Mutations in an antibody Fv modelled against a bacterial acyl-CoA thioester hydrolase

The target was a bacterial acyl-CoA thioester hydrolase: MHTLPIQLRFNDIDTMGHVNNAVIMEFFDLGKARFFHECGFDTDMEDFTVMVVHVEVDFRGQIHLYDNVSVETAVERVGNKSLHLFQRVVKADGTLCAECRTVMSGYSRSAGTSAAIPDAVRALLTA

The starting binder had heavy (HC) and light (LC) chains, each numbered sequentially: VH: QVQLQQPGTDLVKPGASVKLSCKASGYTFTYYYIHWVKQRPGQGLEWIGNILPVDGVINQNEKFKNKATLTVDKSSSTAYMHLSSLTSEDSAVYYCAITKRMGGYWGQGTTLTVSS VL: DIVMTQSQKFMSTSVGDRVSVTCKASQNIHFLLAWYQQKPGQSPKALIYSSSQRFSGVPDRFTGSGSGTDFTLTISDVQSEDLTEYFCEQLYSRPRTFGGGTKLEIK

Backbone model:
Amino acid sequence: MHTLPIQLRFNDIDTMGHVNNAVIMEFFDLGKARFFHECGFDTDMEDFTVMVVHVEVDFRGQIHLYDNVSVETAVERVGNKSLHLFQRVVKADGTLCAECRTVMSGYSRSAGTSAAIPDAVRALLTA
Amino acid sequence: QVQLQQPGTDLVKPGASVKLSCKASGYTFTYYYIHWVKQRPGQGLEWIGNILPVDGVINQNEKFKNKATLTVDKSSSTAYMHLSSLTSEDSAVYYCAITKRMGGYWGQGTTLTVSS
Amino acid sequence: DIVMTQSQKFMSTSVGDRVSVTCKASQNIHFLLAWYQQKPGQSPKALIYSSSQRFSGVPDRFTGSGSGTDFTLTISDVQSEDLTEYFCEQLYSRPRTFGGGTKLEIK
Repeated sequence: MHTLPIQLRFNDIDTMGHVNNAVIMEFFDLGKARFFHECGFDTDMEDFTVMVVHVEVDFRGQIHLYDNVSVETAVERVGNKSLHLFQRVVKADGTLCAECRTVMSGYSRSAGTSAAIPDAVRALLTA
Repeated sequence: QVQLQQPGTDLVKPGASVKLSCKASGYTFTYYYIHWVKQRPGQGLEWIGNILPVDGVINQNEKFKNKATLTVDKSSSTAYMHLSSLTSEDSAVYYCAITKRMGGYWGQGTTLTVSS
Repeated sequence: DIVMTQSQKFMSTSVGDRVSVTCKASQNIHFLLAWYQQKPGQSPKALIYSSSQRFSGVPDRFTGSGSGTDFTLTISDVQSEDLTEYFCEQLYSRPRTFGGGTKLEIK
């Protein structure tokens, strides 16, 4: 799986001494962004983009300031109008901290509605 | 396309060491764990461990902790596995592999023979 | 460790038949399963990822199904080149583990 090490910041830690769940969602977003960049998918196309329409997250373990963590990202499947991603946040020792399944919908800016995933984009995501 | 190039064969004596190589191309080397897998004749596949090139993080099957050492050279996009104190039980095919879409791309494997 | 079980070591089939190879995980692995084909003297070739998605260049006669603990690789219209070995891999947790393999043989 595509794996991005996360640099934890002091402000990622709440008063309970661990990374806030909302911040973990930001790690999943960063993992997606880097993954799309590395596969060549231009999410800033003039008319086509993908938008998150559904997210399921399981929080499995706490993350502390000095933990070494990364976010893993993979395509689960590409539907006609949908992109399904699986992601995890893991510690360097393999400890599972969180799992995330994301559904993204293809979207046309000009039509203002859902759109089929273009063949060129599908090819990049399934290469 | 993803390619993982491994030498076809290596012949070594018991007690020696060997360094197996896996040269990667066709993807961003730094962001994907490289896995090593052992296959003995008539036996199943055993996961040895992996290494993430971007930061050098290693996860290793406890069975191989004192047998195998994993390294990478990012400048050549090459992964290495060093096997020490070789015995006949180390004779096997050794694969490198990566996982991109929750499924593996495998090298052709190196057949290691440990013989006196 | 997650144990991957392929209960049939050998399966007899004929060219043109439909055959199903099963794989069972000892715990829930969601959809994190891959199927491989391995011909004698060759490295594993990926067929299916994410339990049901075909790799590029894999013929439509190969289909994967299942989630959780029970997974199936189905080969419709079996060809002579398909009479070889198939195994599964779970990608959910470390260590990565493999099924023991299923050999398809001529009936």

All structures and binding outcomes were predicted by computation, and none was measured experimentally.

The first variant had tyrosine in place of HC Leu52, methionine in place of HC Asn59, lysine in place of LC Tyr49 and aspartate in place of LC Tyr92. Predicted binding worsened greatly, and no reliable complex emerged. HC Leu52 had rested against target Thr3, while LC Tyr92 had hydrogen-bonded to target Glu99 and, through its backbone, Arg88. Aspartate may have repelled Glu99, although its effect was not isolated.

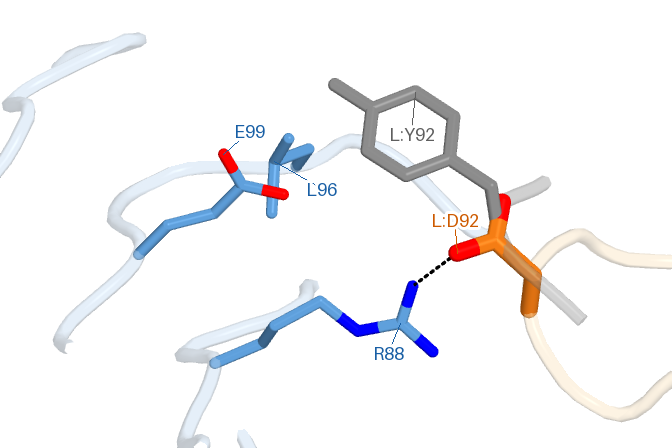
Aspartate (orange) in place of LC Tyr92 (gray), with target Arg88, Leu96 and Glu99 in blue. The close-ups each come from a single predicted structure, whose polar contacts are dashed; the description keeps to bonds found in a majority of the models.

Proline in place of HC Val57, leucine in place of both HC Thr99 and LC Tyr92, and histidine in place of LC Arg94 sharply weakened modelled binding. The binder's position became uncertain. In the baseline, still the starting design, HC Val57 touched target Ala92 and LC Arg94 formed a salt bridge with target Glu72. A mostly neutral histidine would sustain that pairing poorly, which was one of several possible causes.

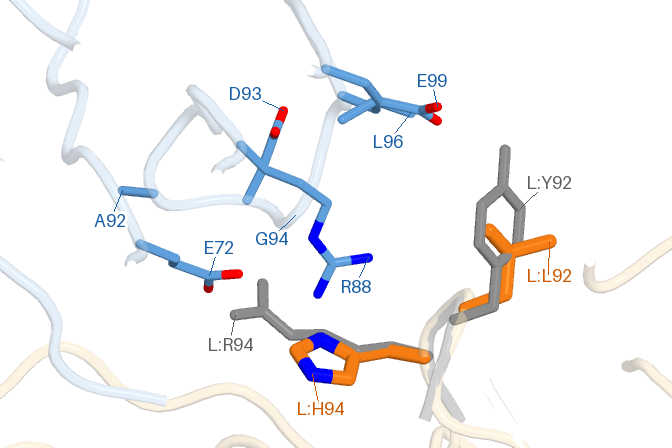
Leucine in place of LC Tyr92 and histidine in place of LC Arg94, overlaid on the baseline pose near target Glu72, Arg88 and Glu99.

Taken together, isoleucine in place of HC Thr28, leucine in place of HC Tyr32, arginine in place of HC Val54 and aspartate in place of LC Tyr92 appeared to disfavor predicted binding strongly. New contacts could not be assigned. The mutations removed the HC Thr28 hydroxyl beside target Glu38 and the HC Tyr32 ring against target Met1 and His2, and put a charge where HC Val54 had met target Pro5.

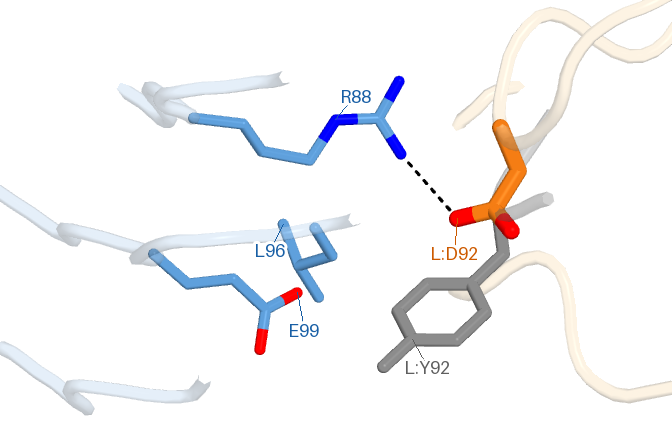
Aspartate in place of LC Tyr92, with target Arg88, Leu96 and Glu99.

With threonine in place of HC Asn59, computed affinity was on par with the baseline. Asparagine had only grazed the target loop from Ala92 to Gly94, whereas threonine hydrogen-bonded to the Ala92 backbone. Elsewhere, the LC Leu91 backbone bonded to target Arg88 and LC Tyr92 met target Leu96. These additions brought no clear benefit, and the mutation was not kept.

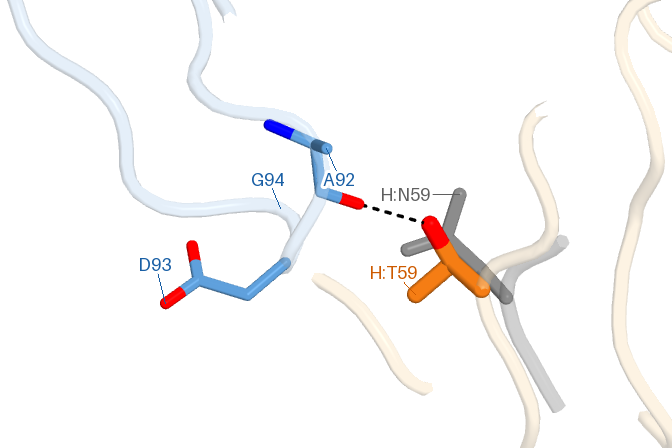
Threonine in place of HC Asn59, with target Ala92, Asp93 and Gly94.

For arginine in place of HC Thr99, the verdict was much poorer predicted binding. Threonine had made a backbone-to-backbone hydrogen bond with target Met1, and the variant had no dependable bound arrangement. Since arginine offers the same backbone groups, its bulk or positive charge probably suited the target's amino terminus poorly.

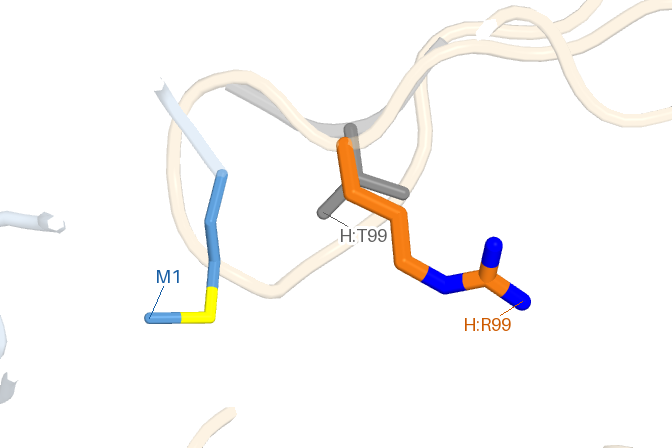
Arginine in place of HC Thr99, with target Met1.

Isoleucine in place of HC Tyr32, valine in place of HC Arg101, tryptophan in place of LC Phe31 and leucine in place of LC Arg94 greatly weakened expected binding, leaving the interface unresolved. HC Arg101 had bonded to the target backbone at Thr126 and Ala127, and LC Phe31 had lain against target Glu76, Phe86 and Arg101. Removing the binder's arginines, including the partner of target Glu72, or enlarging the ring could have contributed.

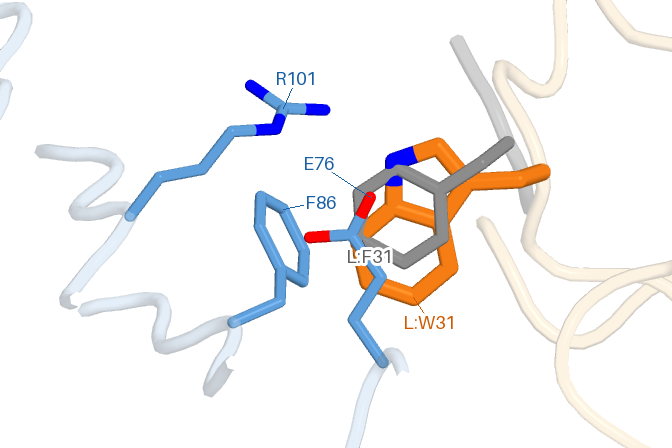
Tryptophan in place of LC Phe31, with target Glu76, Phe86 and Arg101.

As a group, tryptophan in place of HC Tyr32, phenylalanine in place of both HC Leu52 and LC Tyr92, and methionine in place of HC Thr99 appeared highly unfavorable for modelled binding. No trustworthy pose resulted. The HC mutations all enlarged residues facing target Met1 to Thr3, suggesting crowding, while the LC mutation removed a hydroxyl that may have supplied the bond to target Glu99.

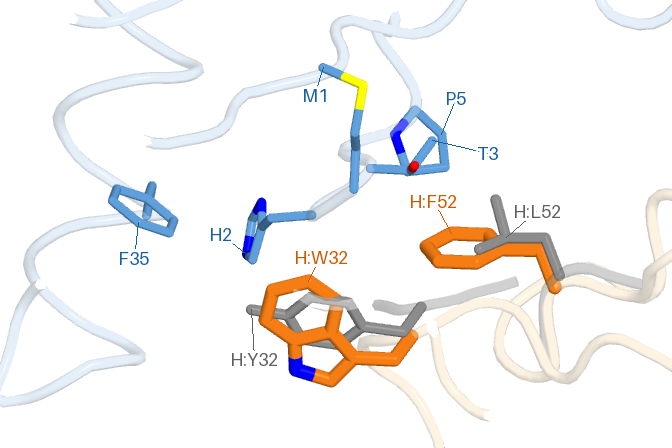
Tryptophan in place of HC Tyr32 and phenylalanine in place of HC Leu52, overlaid on the baseline pose near target Met1, His2, Thr3, Pro5 and Phe35.

With tyrosine in place of LC Leu91, affinity in silico fell far below the baseline. Leucine had merely brushed target Arg88, so lost contacts did not explain the result, and the variant could not be placed reliably. The larger ring may have disturbed the binder's own loops.

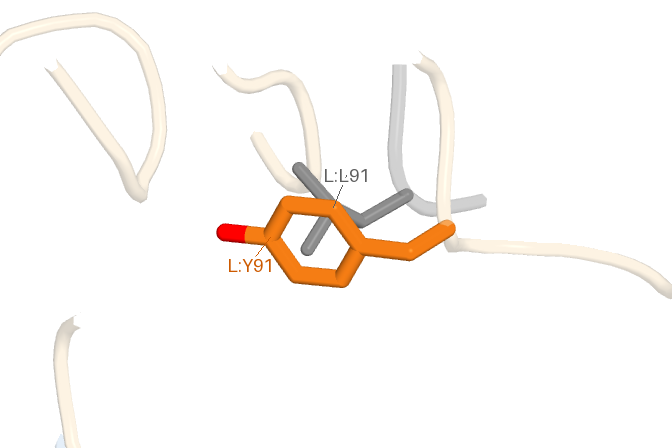
Tyrosine in place of LC Leu91, with no target residue near enough to be drawn.

For leucine in place of HC Tyr32, lysine in place of HC Thr99, arginine in place of LC Ser50 and tryptophan in place of LC Arg94, the prediction was far worse binding. The bound geometry was uncertain. The small LC Ser50 had fitted against target Glu76 and bonded to its backbone, where arginine might have lacked room. The variant also put a positive charge at HC position 99 and gave up the salt bridge to target Glu72.

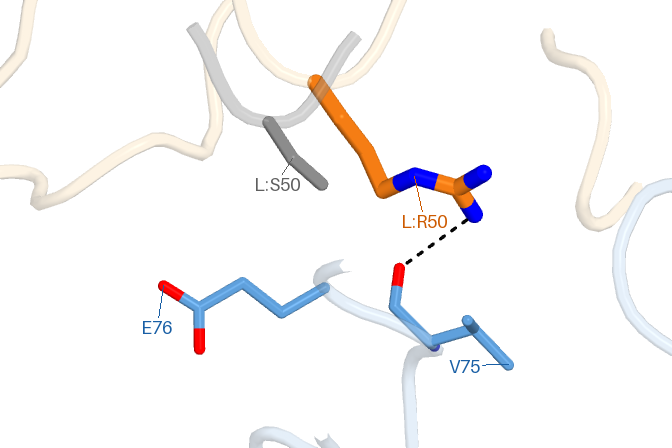
Arginine in place of LC Ser50, with target Val75 and Glu76.

Leucine in place of both HC Thr28 and LC Ser50, glutamine in place of LC Phe31 and lysine in place of LC Tyr92 severely weakened computed binding. Without a credible complex, only the old contacts offered clues. Leucine side chains could not hydrogen-bond to target Glu38 or Glu76, and glutamine would probably cover target Phe86 less well than an aromatic ring.

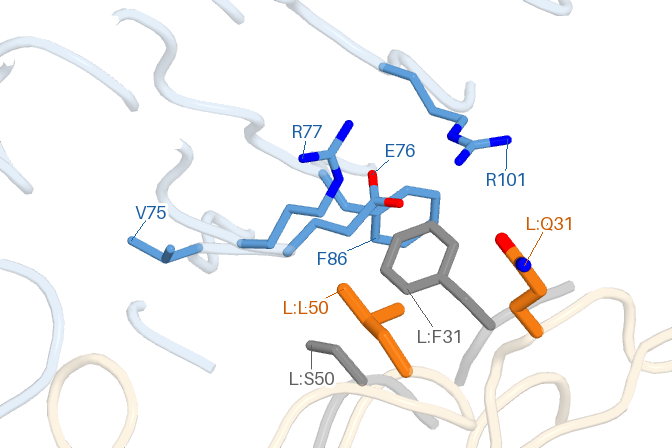
Glutamine in place of LC Phe31 and leucine in place of LC Ser50, overlaid on the baseline pose near target Glu76, Phe86 and Arg101.

Taken on its own, glycine in place of HC Tyr31 appeared to disfavor predicted binding. The backbone hydrogen bond with target Thr3 survived, but packing against target His2 and Glu38 disappeared, as did the bond from HC Thr28 to Glu38. The ring thus seemed to contribute beyond the backbone pairing, although glycine's flexibility may also have mattered.

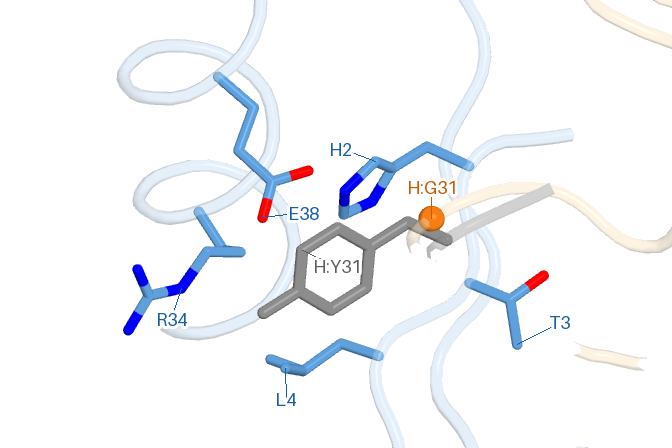
Glycine in place of HC Tyr31, with target His2, Thr3, Leu4, Arg34 and Glu38.

With histidine in place of HC Asn59, modelled affinity roughly matched the baseline. Like threonine, histidine hydrogen-bonded to the backbone of target Ala92, but here HC Thr28 lost its bond to target Glu38. The position seemed tolerant of these polar replacements, and the starting design remained the baseline.

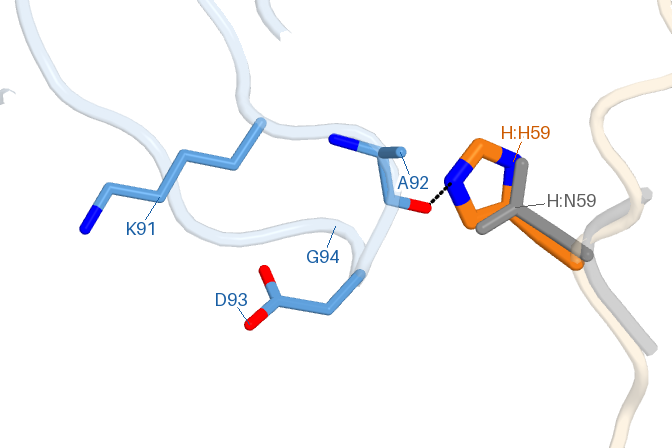
Histidine in place of HC Asn59, with target Lys91, Ala92, Asp93 and Gly94.

For glutamate in place of HC Thr99, the verdict was improved predicted binding, and this variant became the baseline. The backbone bond with target Met1 persisted. LC Arg94 gained a bond to the target Ala92 backbone, while LC Ser50 lost its packing against target Glu76 and LC Arg96 approached the like-charged target Arg88. These mixed changes did not clearly explain the gain. Attraction to the positive amino terminus of the modelled target was plausible, and would also fit the opposite result with arginine.

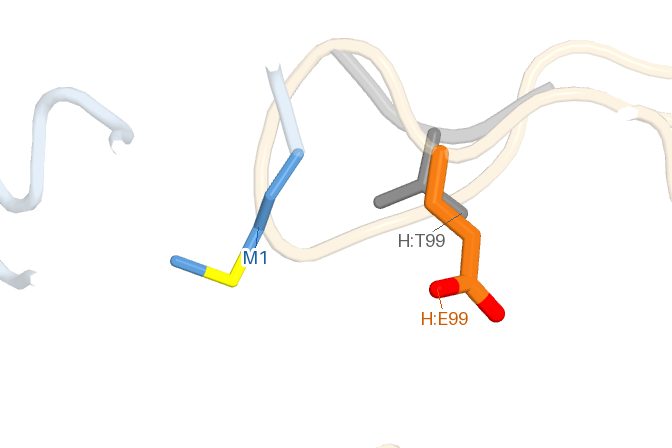
Glutamate in place of HC Thr99, with target Met1.

Lysine in place of HC Tyr33, arginine in place of HC Lys100, aspartate in place of LC Ser52 and leucine in place of LC Phe55 strengthened computed binding, and all were carried into the baseline. HC Tyr33 had scarcely reached target Thr3 and Ala92, whereas lysine formed a salt bridge with target Glu72. HC Arg100 retained its predecessor's bond to the target Ala127 backbone, and neither LC position made steady contact before or after. HC Tyr32 gained packing and hydrogen bonding with target Glu38, and HC Leu52 reached target Pro5. Contacts from HC Asn59, Arg101 and Met102 to target Ala92, Thr126 and Met1, respectively, were lost. The salt bridge was a plausible contributor but was never tested alone.

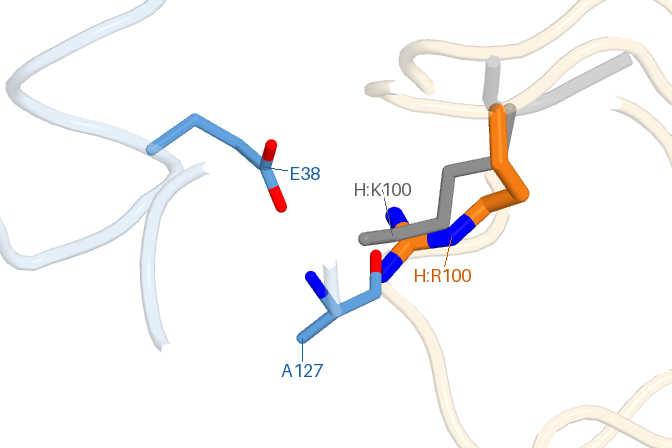
Arginine in place of HC Lys100, with target Glu38 and Ala127.

In combination, tryptophan in place of HC Lys33, valine in place of LC Leu32, phenylalanine in place of LC Ser50 and tyrosine in place of LC Leu91 appeared to disfavor modelled binding heavily. Tryptophan hydrogen-bonded to target Thr3 and Glu72 but forfeited the salt bridge, and the shorter valine largely withdrew from target Phe86. Phenylalanine added packing against target Ala74, Glu76 and Phe86, evidently without compensating. LC Tyr91 kept the backbone bond to target Arg88, yet its earlier result alone suggested that it shared responsibility.

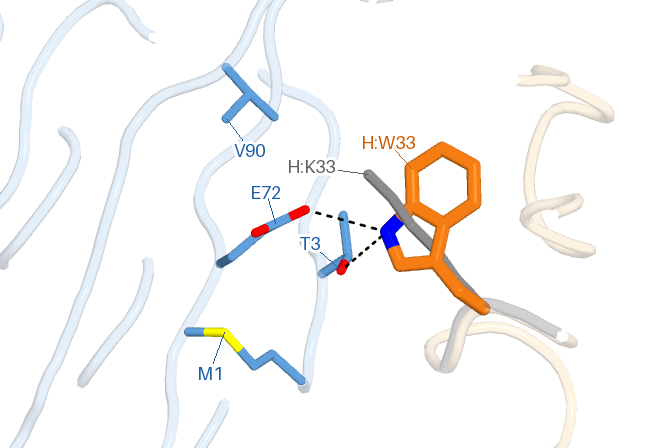
Tryptophan in place of HC Lys33, with target Met1, Thr3, Glu72 and Val90.

With asparagine in place of HC Arg101, affinity in silico declined relative to the baseline. By this stage the arginine formed a salt bridge with target Glu38 and lay against target Phe35, Cys39 and Leu125. Asparagine kept the Phe35 contact and bonds to the target backbone at Val75 and Leu124, and added a bond to Ala127. It lost Glu38, Cys39 and Leu125, however, and HC Tyr32 also released Glu38. Both length and charge probably mattered, and arginine was retained.

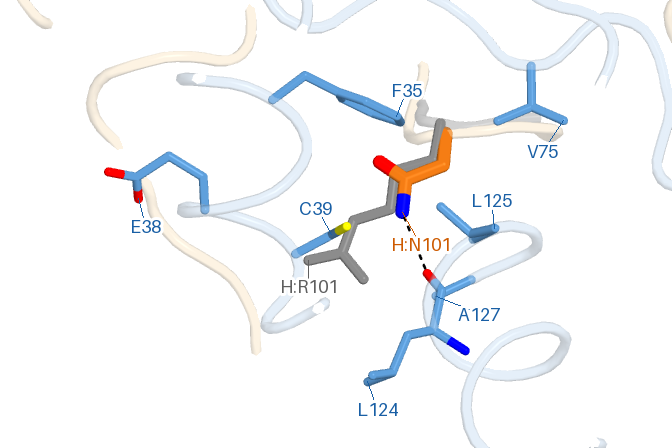
Asparagine in place of HC Arg101, with target Phe35, Glu38, Cys39, Val75, Leu124, Leu125 and Ala127.

The best design overall carried HC Lys33, Glu99 and Arg100 together with LC Asp52 and Leu55. Its interface was modelled with confidence, and its predicted binding was far better than at the start.

Its sequence was: VH: QVQLQQPGTDLVKPGASVKLSCKASGYTFTYYKIHWVKQRPGQGLEWIGNILPVDGVINQNEKFKNKATLTVDKSSSTAYMHLSSLTSEDSAVYYCAIERRMGGYWGQGTTLTVSS VL: DIVMTQSQKFMSTSVGDRVSVTCKASQNIHFLLAWYQQKPGQSPKALIYSSDQRLSGVPDRFTGSGSGTDFTLTISDVQSEDLTEYFCEQLYSRPRTFGGGTKLEIK

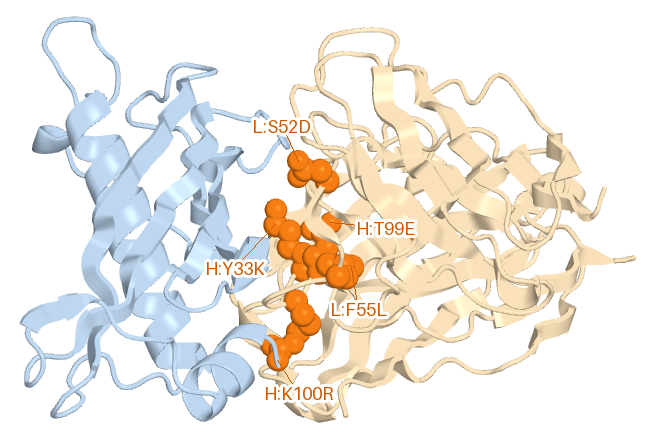
The final complex, with the target in pale blue, the binder in pale orange and side chains that differ from the start as orange spheres.

Overall, the predictions favored backbone pairing with target Met1 and Thr3, supported by an acidic side chain at HC position 99 and an aromatic ring at HC position 31. They also favored a long, positive side chain at HC position 101, reaching target Glu38 across a hydrophobic patch. Less direct evidence, from combined mutations, supported lysine at HC position 33 opposite target Glu72, the hydroxyl-bearing HC Thr28 and Tyr32 beside target Glu38, and the hydrophobic LC Phe31 and Leu32 against target Phe86, as well as keeping LC Tyr92 and Arg94. The clearest changes to avoid were arginine at HC position 99, tyrosine at LC position 91, and shortening HC Tyr31 or Arg101. An added hydrogen bond from HC position 59 did not by itself improve predicted binding.